An antibody Fv against GTP cyclohydrolase 1 feedback regulatory protein

Target sequence: MPYILVKGNLAPFVDNPFWKVSVSGLKSEDITQLERFSCEISNQVTVQYYKHPCVILTALEVLGYQVVASTTAGQNEFLWTMRKEFPEPEPDDGKLV

Starting Fv: VH: DVQLQESGPSLVKPSQTLSLTCSVTGDTSRVVYLSWIRKFPGNRLEYMGYVSDAGYTYYNPSLKSRISITRDTSKNQYYLDLNSVTTEDTATYYCANWNLDYWGQGTLVTVSA VL: DIVLTQSPATLSVTPGNSVSLSCRASQSIEYYLHWYQQKSHESPRLLIKYMSERESGIPSRFSGSGSGTDFTLSINSVETEDFGMYFCQQNESKPRTFGGGTKLEIK

Here is the predicted structure of the unmutated complex.
Amino acid sequence: MPYILVKGNLAPFVDNPFWKVSVSGLKSEDITQLERFSCEISNQVTVQYYKHPCVILTALEVLGYQVVASTTAGQNEFLWTMRKEFPEPEPDDGKLV
Amino acid sequence: DVQLQESGPSLVKPSQTLSLTCSVTGDTSRVVYLSWIRKFPGNRLEYMGYVSDAGYTYYNPSLKSRISITRDTSKNQYYLDLNSVTTEDTATYYCANWNLDYWGQGTLVTVSA
Amino acid sequence: DIVLTQSPATLSVTPGNSVSLSCRASQSIEYYLHWYQQKSHESPRLLIKYMSERESGIPSRFSGSGSGTDFTLSINSVETEDFGMYFCQQNESKPRTFGGGTKLEIK
């Protein structure tokens, strides 16, 4: 899947864990490359991390994901849509991208 | 719910390979990574390693050249091989998911001449 | 490897009394410390994750606290079903490691 959804809080929660960042759409390859961050895996595609959203977003950017949209999703709840370039054939017009 | 169950021989001779199977039934989508953990006599627990559904592995450095964790994608089965065992490898062996919140019942393997 | 040292090794308690179990890490693991219970002939059961978050279905008499290197599992008003082994486990650094355990037994 070329898109992942990242959801997290920007104000720390009152009690530990202060930060919860949920990422939907990760593959095992991505999860393995981020294994330095403690996480829980719920269902086959949802992973919860316990670091500030900027830490997780930065790590995902190193893997090649880029933020393409962001919005609020409720009180102290923010959503980032990220996209990784999907390897697809070049356009048939012969131009390089 | 997901169920994990270990199986294999309960007695292995020194210098042989200890081979165990973890069978996963029920909601197998909850097992993206499969871990092996062992408990020695005297209640010491050791995390042995994992294999992912894509085949990525991690092995505890204490076991590095002796351990292999594999899977059969068509059977929802995961395998532990531990080579060149000694009596110090006598333990109860568990399989578990990544979160370590779903565990098999454990299987005691005794290494004895 | 991060060493987790649990104390005491054995804790004798009369049901109804409260107890605290200690886990100490050889270096900071922030709050990436988890607690397990293991009764005889059973598999480990996750009680508390990330220092203080109770797993679903775990009675409220169990609670966790601490930070950095020093962690405590508290059991208020111990019940007869609570006797058994308790292990702490960290996943801040690889390999994941477990404490040596505390045996909770009837006095």

The site comprised the target's Ser28–Thr32 helix, the Glu35–Cys39 loop, strand residues Glu40 and Ile41, and loops bearing Asn16–Lys20, Gln44, Tyr50 and Lys51. Antibody residues carry H: (heavy) or L: (light) and are numbered sequentially along each chain; unprefixed residues belong to the target. All structures and binding effects were computed, and none was tested by experiment. Each candidate was built from and compared with the reference, the best design up to that point.

1. The first candidate had lysine in place of H:Asp53, serine in place of H:Asn99 and L:Asn91, and isoleucine in place of L:Lys49. The originals had hydrogen-bonded to Ser28, the Ile41 backbone and Ser38, respectively, and formed a salt bridge with Glu40. It ranked far worse. No reliable pose emerged, so the cause could not be located.

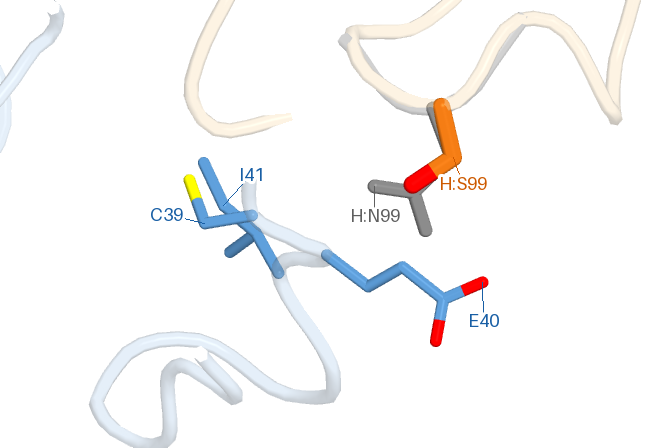
Serine in place of H:Asn99, overlaid on the starting pose near Cys39, Glu40 and Ile41, with the old side chain gray, the new orange and the target blue. These views use one predicted model apiece and draw its polar contacts as dashes; the text counts only contacts that most of the models share.

2. Phenylalanine was put in place of H:Tyr33, a CDR-H1 residue that lay against Ile31 and Ile41 and hydrogen-bonded to Ser28 and Thr32. The calculation favored this replacement, and it became the reference. The ring now packed against all four residues. Beside two isoleucines, the hydroxyl's bonds may not have repaid the cost of removing it from water.

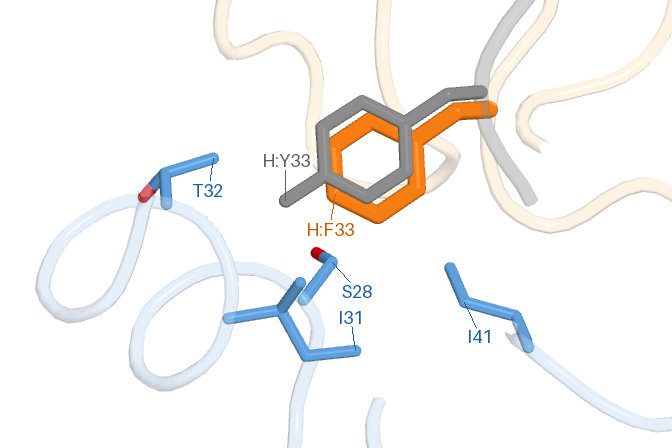
Phenylalanine in place of H:Tyr33, with Ser28, Ile31, Thr32 and Ile41.

3. Asparagine in place of H:Tyr56, which rested on Glu29, was combined with threonine in place of L:Asn91, whose backbone bonded to Ser38. The pair ranked better and was carried forward. H:Asn56 only grazed the helix, while L:Thr91 and L:Tyr50 both hydrogen-bonded to Ser38. Improved bonding around that serine was a plausible cause, though neither replacement was tested alone.

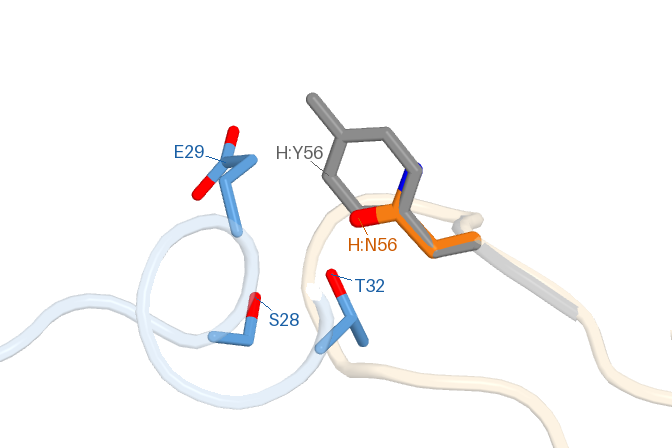
Asparagine in place of H:Tyr56, with Ser28, Glu29 and Thr32.

4. This candidate had threonine in place of H:Val32, tyrosine in place of H:Trp98, phenylalanine in place of L:Tyr32 and leucine in place of L:Lys94. The valine had touched Gln44, and the tryptophan Ile31, Glu35, Cys39 and Ile41. L:Tyr32 had hydrogen-bonded to Tyr50 and Lys51, and the lysine had paired with Glu35. Predicted to stabilize the complex, the set became the reference. H:Thr32 stayed on Gln44, H:Tyr98 hydrogen-bonded to Glu35, L:Phe32 packed on Ser38, Tyr50 and Lys51, and L:Leu94 covered Glu35 and Arg36. Packing and the new bond to Glu35 may together have outweighed the lost polar contacts.

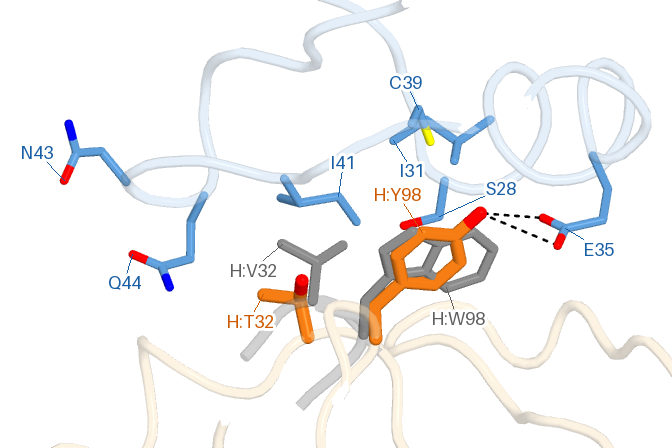
Tyrosine in place of H:Trp98 and threonine in place of H:Val32, with Ile31, Glu35, Cys39, Ile41 and Gln44.

5. Valine in place of L:Tyr50 accompanied isoleucine in place of L:Leu94. The tyrosine, in CDR-L2, had spanned Pro17, Ser38, Glu40 and Tyr50 and hydrogen-bonded to Ser38; the leucine had covered Glu35 and Arg36. The candidate ranked worse. Isoleucine kept both partners, but valine reached only Pro17 and Tyr50, making it the likelier cause.

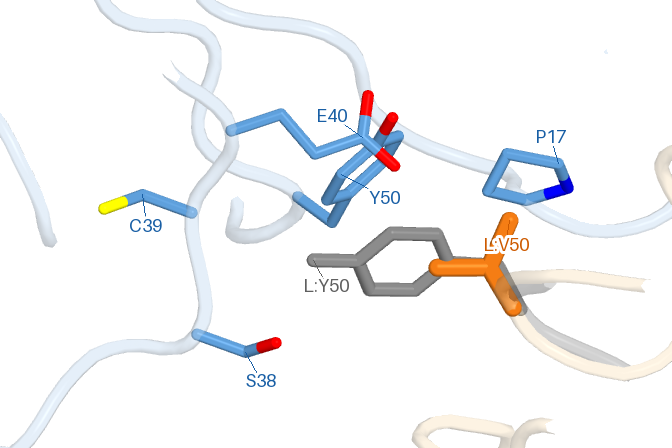
Valine in place of L:Tyr50, with Pro17, Ser38, Glu40 and Tyr50.

6. Next came asparagine in place of H:Ser52, which scarcely met Ser28, and proline in place of L:Glu30, a salt-bridge partner of Lys51. The predicted effect was neutral, and the reference stood. Asparagine bonded to Thr32 and the Ser28 backbone, whereas proline made no lasting contact. Gain and loss may have cancelled.

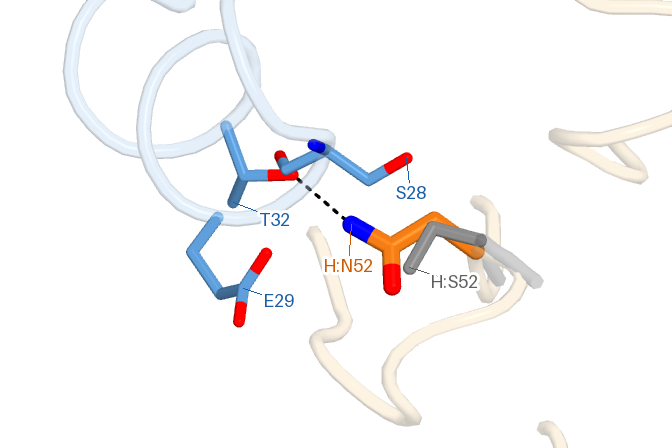
Asparagine in place of H:Ser52, with Ser28, Glu29 and Thr32.

7. Serine alone was tried in place of L:Tyr50, the ring lying between Pro17, Ser38, Glu40 and Tyr50. It was predicted to be strongly deleterious. Serine merely brushed Glu40, and heavy-chain contacts with Thr32 and Glu35 were also lost. A hydroxyl without the ring apparently could not bridge this surface.

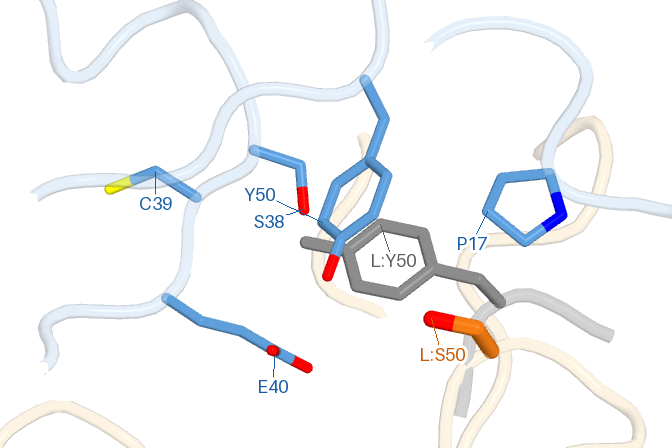
Serine in place of L:Tyr50, with Pro17, Ser38, Glu40 and Tyr50.

8. Arginine in place of L:Tyr50 put a positive charge where the ring had met Glu40 and its neighbors. The calculation disfavored it. Arginine formed a salt bridge with Glu40 and bonded to Tyr50, but left Pro17 and Ser38, while nearby residues lost Asn16 and Trp19. Charge pairing seemed a poor substitute for the ring's fit.

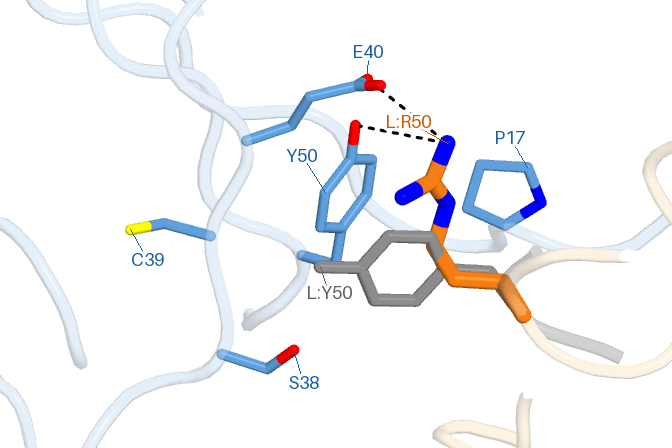
Arginine in place of L:Tyr50, with Pro17, Ser38, Glu40 and Tyr50.

9. This candidate carried lysine in place of H:Arg30, histidine in place of L:Tyr50, and aspartate in place of both H:Asn99 and L:Glu53. The arginine had no stable contact and the tyrosine had its broad footprint; the asparagine had touched Glu40 and Ile41, and the glutamate Pro17 and Lys20. It ranked far worse. H:Lys30 remained free, histidine retained only Tyr50, and L:Asp53 lost the Lys20 salt bridge. H:Asp99 kept its contacts but set an acid beside Glu40. Several of these changes probably contributed.

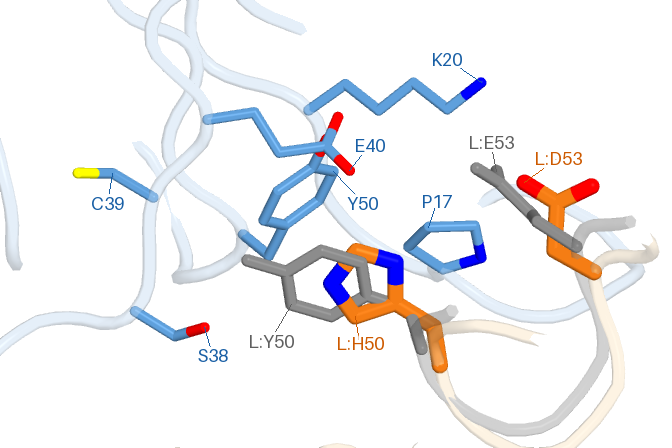
Histidine in place of L:Tyr50 and aspartate in place of L:Glu53, with Pro17, Lys20, Ser38, Glu40 and Tyr50.

10. Four starting residues returned: tyrosine in place of H:Phe33 and L:Phe32, tryptophan in place of H:Tyr98, and lysine in place of L:Leu94. The phenylalanines had packed around Ile31 and Tyr50, respectively, and the other two had met Glu35. The set was predicted to destabilize the complex greatly. The original hydrogen bonds and salt bridge reappeared, but position H:98 lost Glu35, L:94 lost Arg36, and H:Tyr50 lost contacts with Thr32 and Glu35. The restored polar bonds apparently did not compensate.

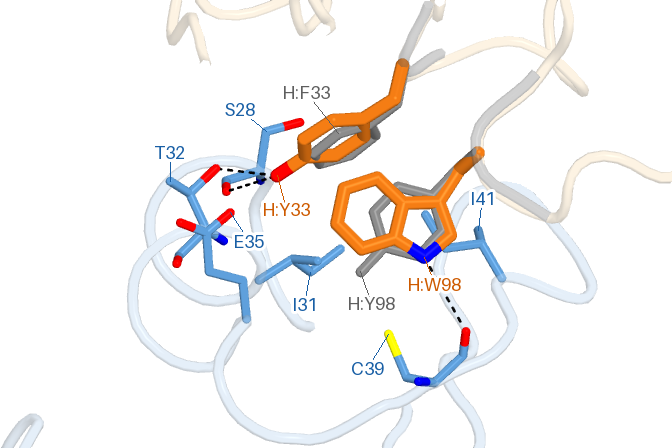
Tyrosine in place of H:Phe33 and tryptophan in place of H:Tyr98, with Ser28, Ile31, Thr32, Glu35, Cys39 and Ile41.

11. Tryptophan in place of H:Tyr98 and aspartate in place of H:Asn99 joined phenylalanine in place of L:Tyr50 and glycine in place of L:Ser52. The outgoing residues had hydrogen-bonded to Glu35, Ile41, Ser38 and Asn16, respectively. The combination ranked worse. Only the bond to the Ile41 backbone survived, although tryptophan gained one to Cys39. The lost bonds and repulsion between H:Asp99 and Glu40 were all possible causes.

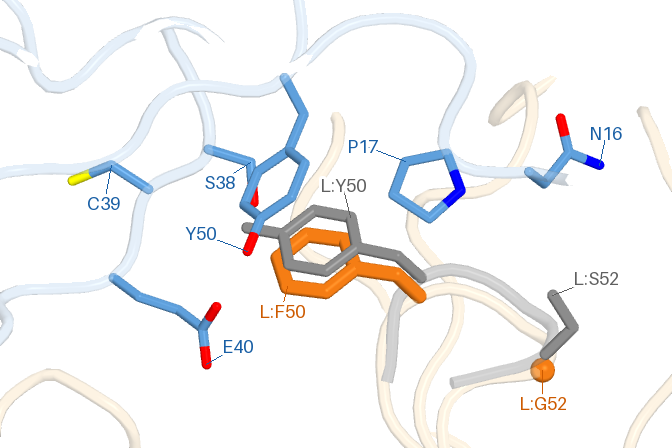
Phenylalanine in place of L:Tyr50 and glycine in place of L:Ser52, with Asn16, Pro17, Ser38, Glu40 and Tyr50.

12. Leucine was tested in place of L:Ser52, which bonded to the Asn16 backbone. The ranking was essentially unchanged, and the serine stayed. Leucine lay against Asp15 and Asn16, suggesting that packing could stand in for this hydrogen bond.

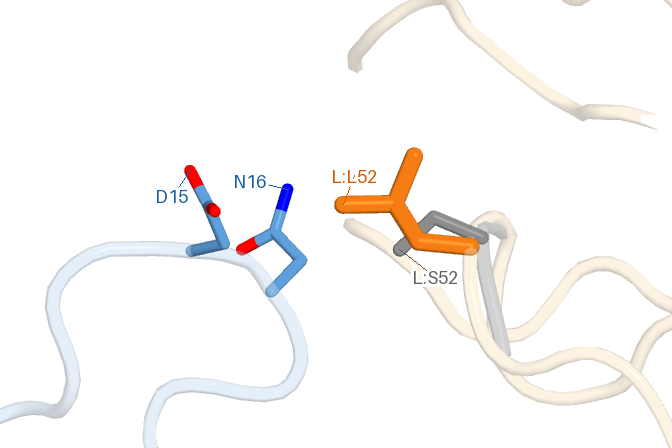
Leucine in place of L:Ser52, with Asp15 and Asn16.

13. Glutamate in place of L:Phe32, which packed on Ser38, Tyr50 and Lys51, came with serine in place of L:Thr91, which bonded to Ser38. The calculation strongly disfavored the pair. Serine preserved its bond, while glutamate exchanged all the ring's packing for a salt bridge with Lys51, probably the costlier change.

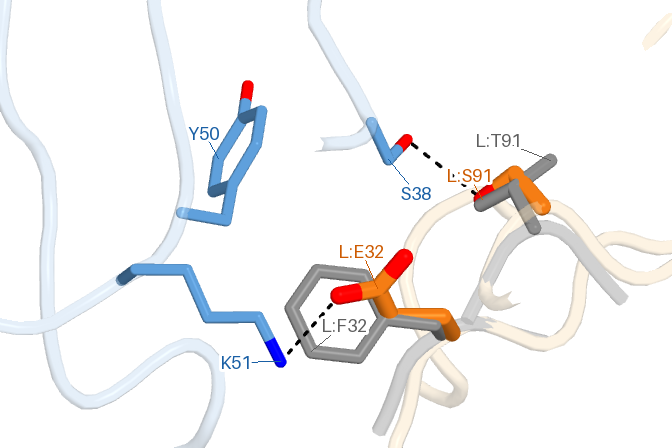
Glutamate in place of L:Phe32 and serine in place of L:Thr91, with Ser38, Tyr50 and Lys51.

14. Alanine in place of H:Thr32, the neighbor of Gln44, was paired with lysine in place of L:Leu94, which covered Glu35 and Arg36. The predicted effect was deleterious. Alanine still touched Gln44, but lysine lost Arg36 and this time formed no salt bridge with Glu35. Leucine may have better suited the aliphatic parts of these charged side chains.

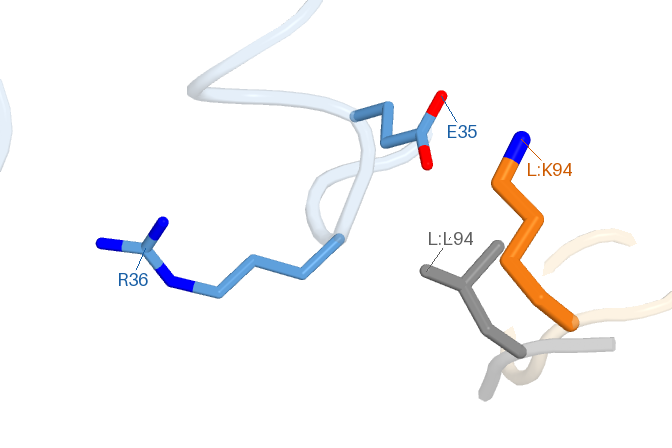
Lysine in place of L:Leu94, with Glu35 and Arg36.

15. Alanine went in place of H:Ser29 and H:Val31, both with little or no target contact. With them came arginine in place of L:Ser52, bonded to Asn16, and tyrosine in place of L:Leu94, on Glu35 and Arg36. This candidate ranked worse. H:Ala29 packed on Gln44 and arginine paired with Asp15, but H:Thr32 left Gln44 and tyrosine lost Arg36. The contacts singled out no one cause.

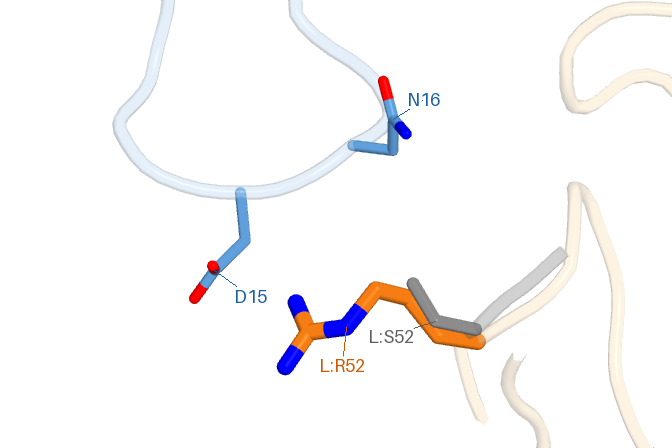
Arginine in place of L:Ser52, with Asp15 and Asn16.

Candidate 4, carrying the replacements from candidates 2 and 3, was the best overall. It ranked far better than the start, with a confidently predicted interface.

Final Fv: VH: DVQLQESGPSLVKPSQTLSLTCSVTGDTSRVTFLSWIRKFPGNRLEYMGYVSDAGNTYYNPSLKSRISITRDTSKNQYYLDLNSVTTEDTATYYCANYNLDYWGQGTLVTVSA VL: DIVLTQSPATLSVTPGNSVSLSCRASQSIEYFLHWYQQKSHESPRLLIKYMSERESGIPSRFSGSGSGTDFTLSINSVETEDFGMYFCQQTESLPRTFGGGTKLEIK

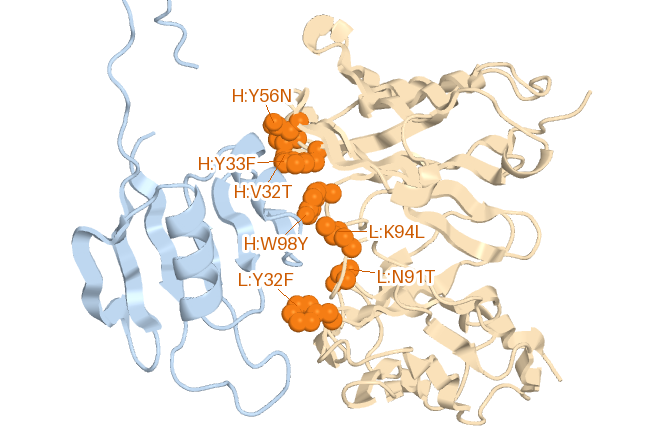
The final complex, with the target pale blue, the binder pale orange and side chains differing from the start as orange spheres.

The predictions favored an interface carried by aromatic side chains: phenylalanine at H:33 against Ile31 and Ile41, and tyrosine at L:50 across Pro17, Ser38, Glu40 and Tyr50. Both preferences were supported by single replacements. Evidence from combinations favored phenylalanine at L:32 against Tyr50 and Lys51, tyrosine at H:98 bonding to Glu35, threonine at L:91 bonding to Ser38, and leucine at L:94 over Glu35 and Arg36. The best model also kept salt bridges from L:Lys49 to Glu40 and L:Glu53 to Lys20, while L:52 tolerated serine or leucine. The calculations disfavored shrinking L:Tyr50, trading a well-packed ring for a salt bridge and, less certainly, placing an acid at H:99 beside Glu40.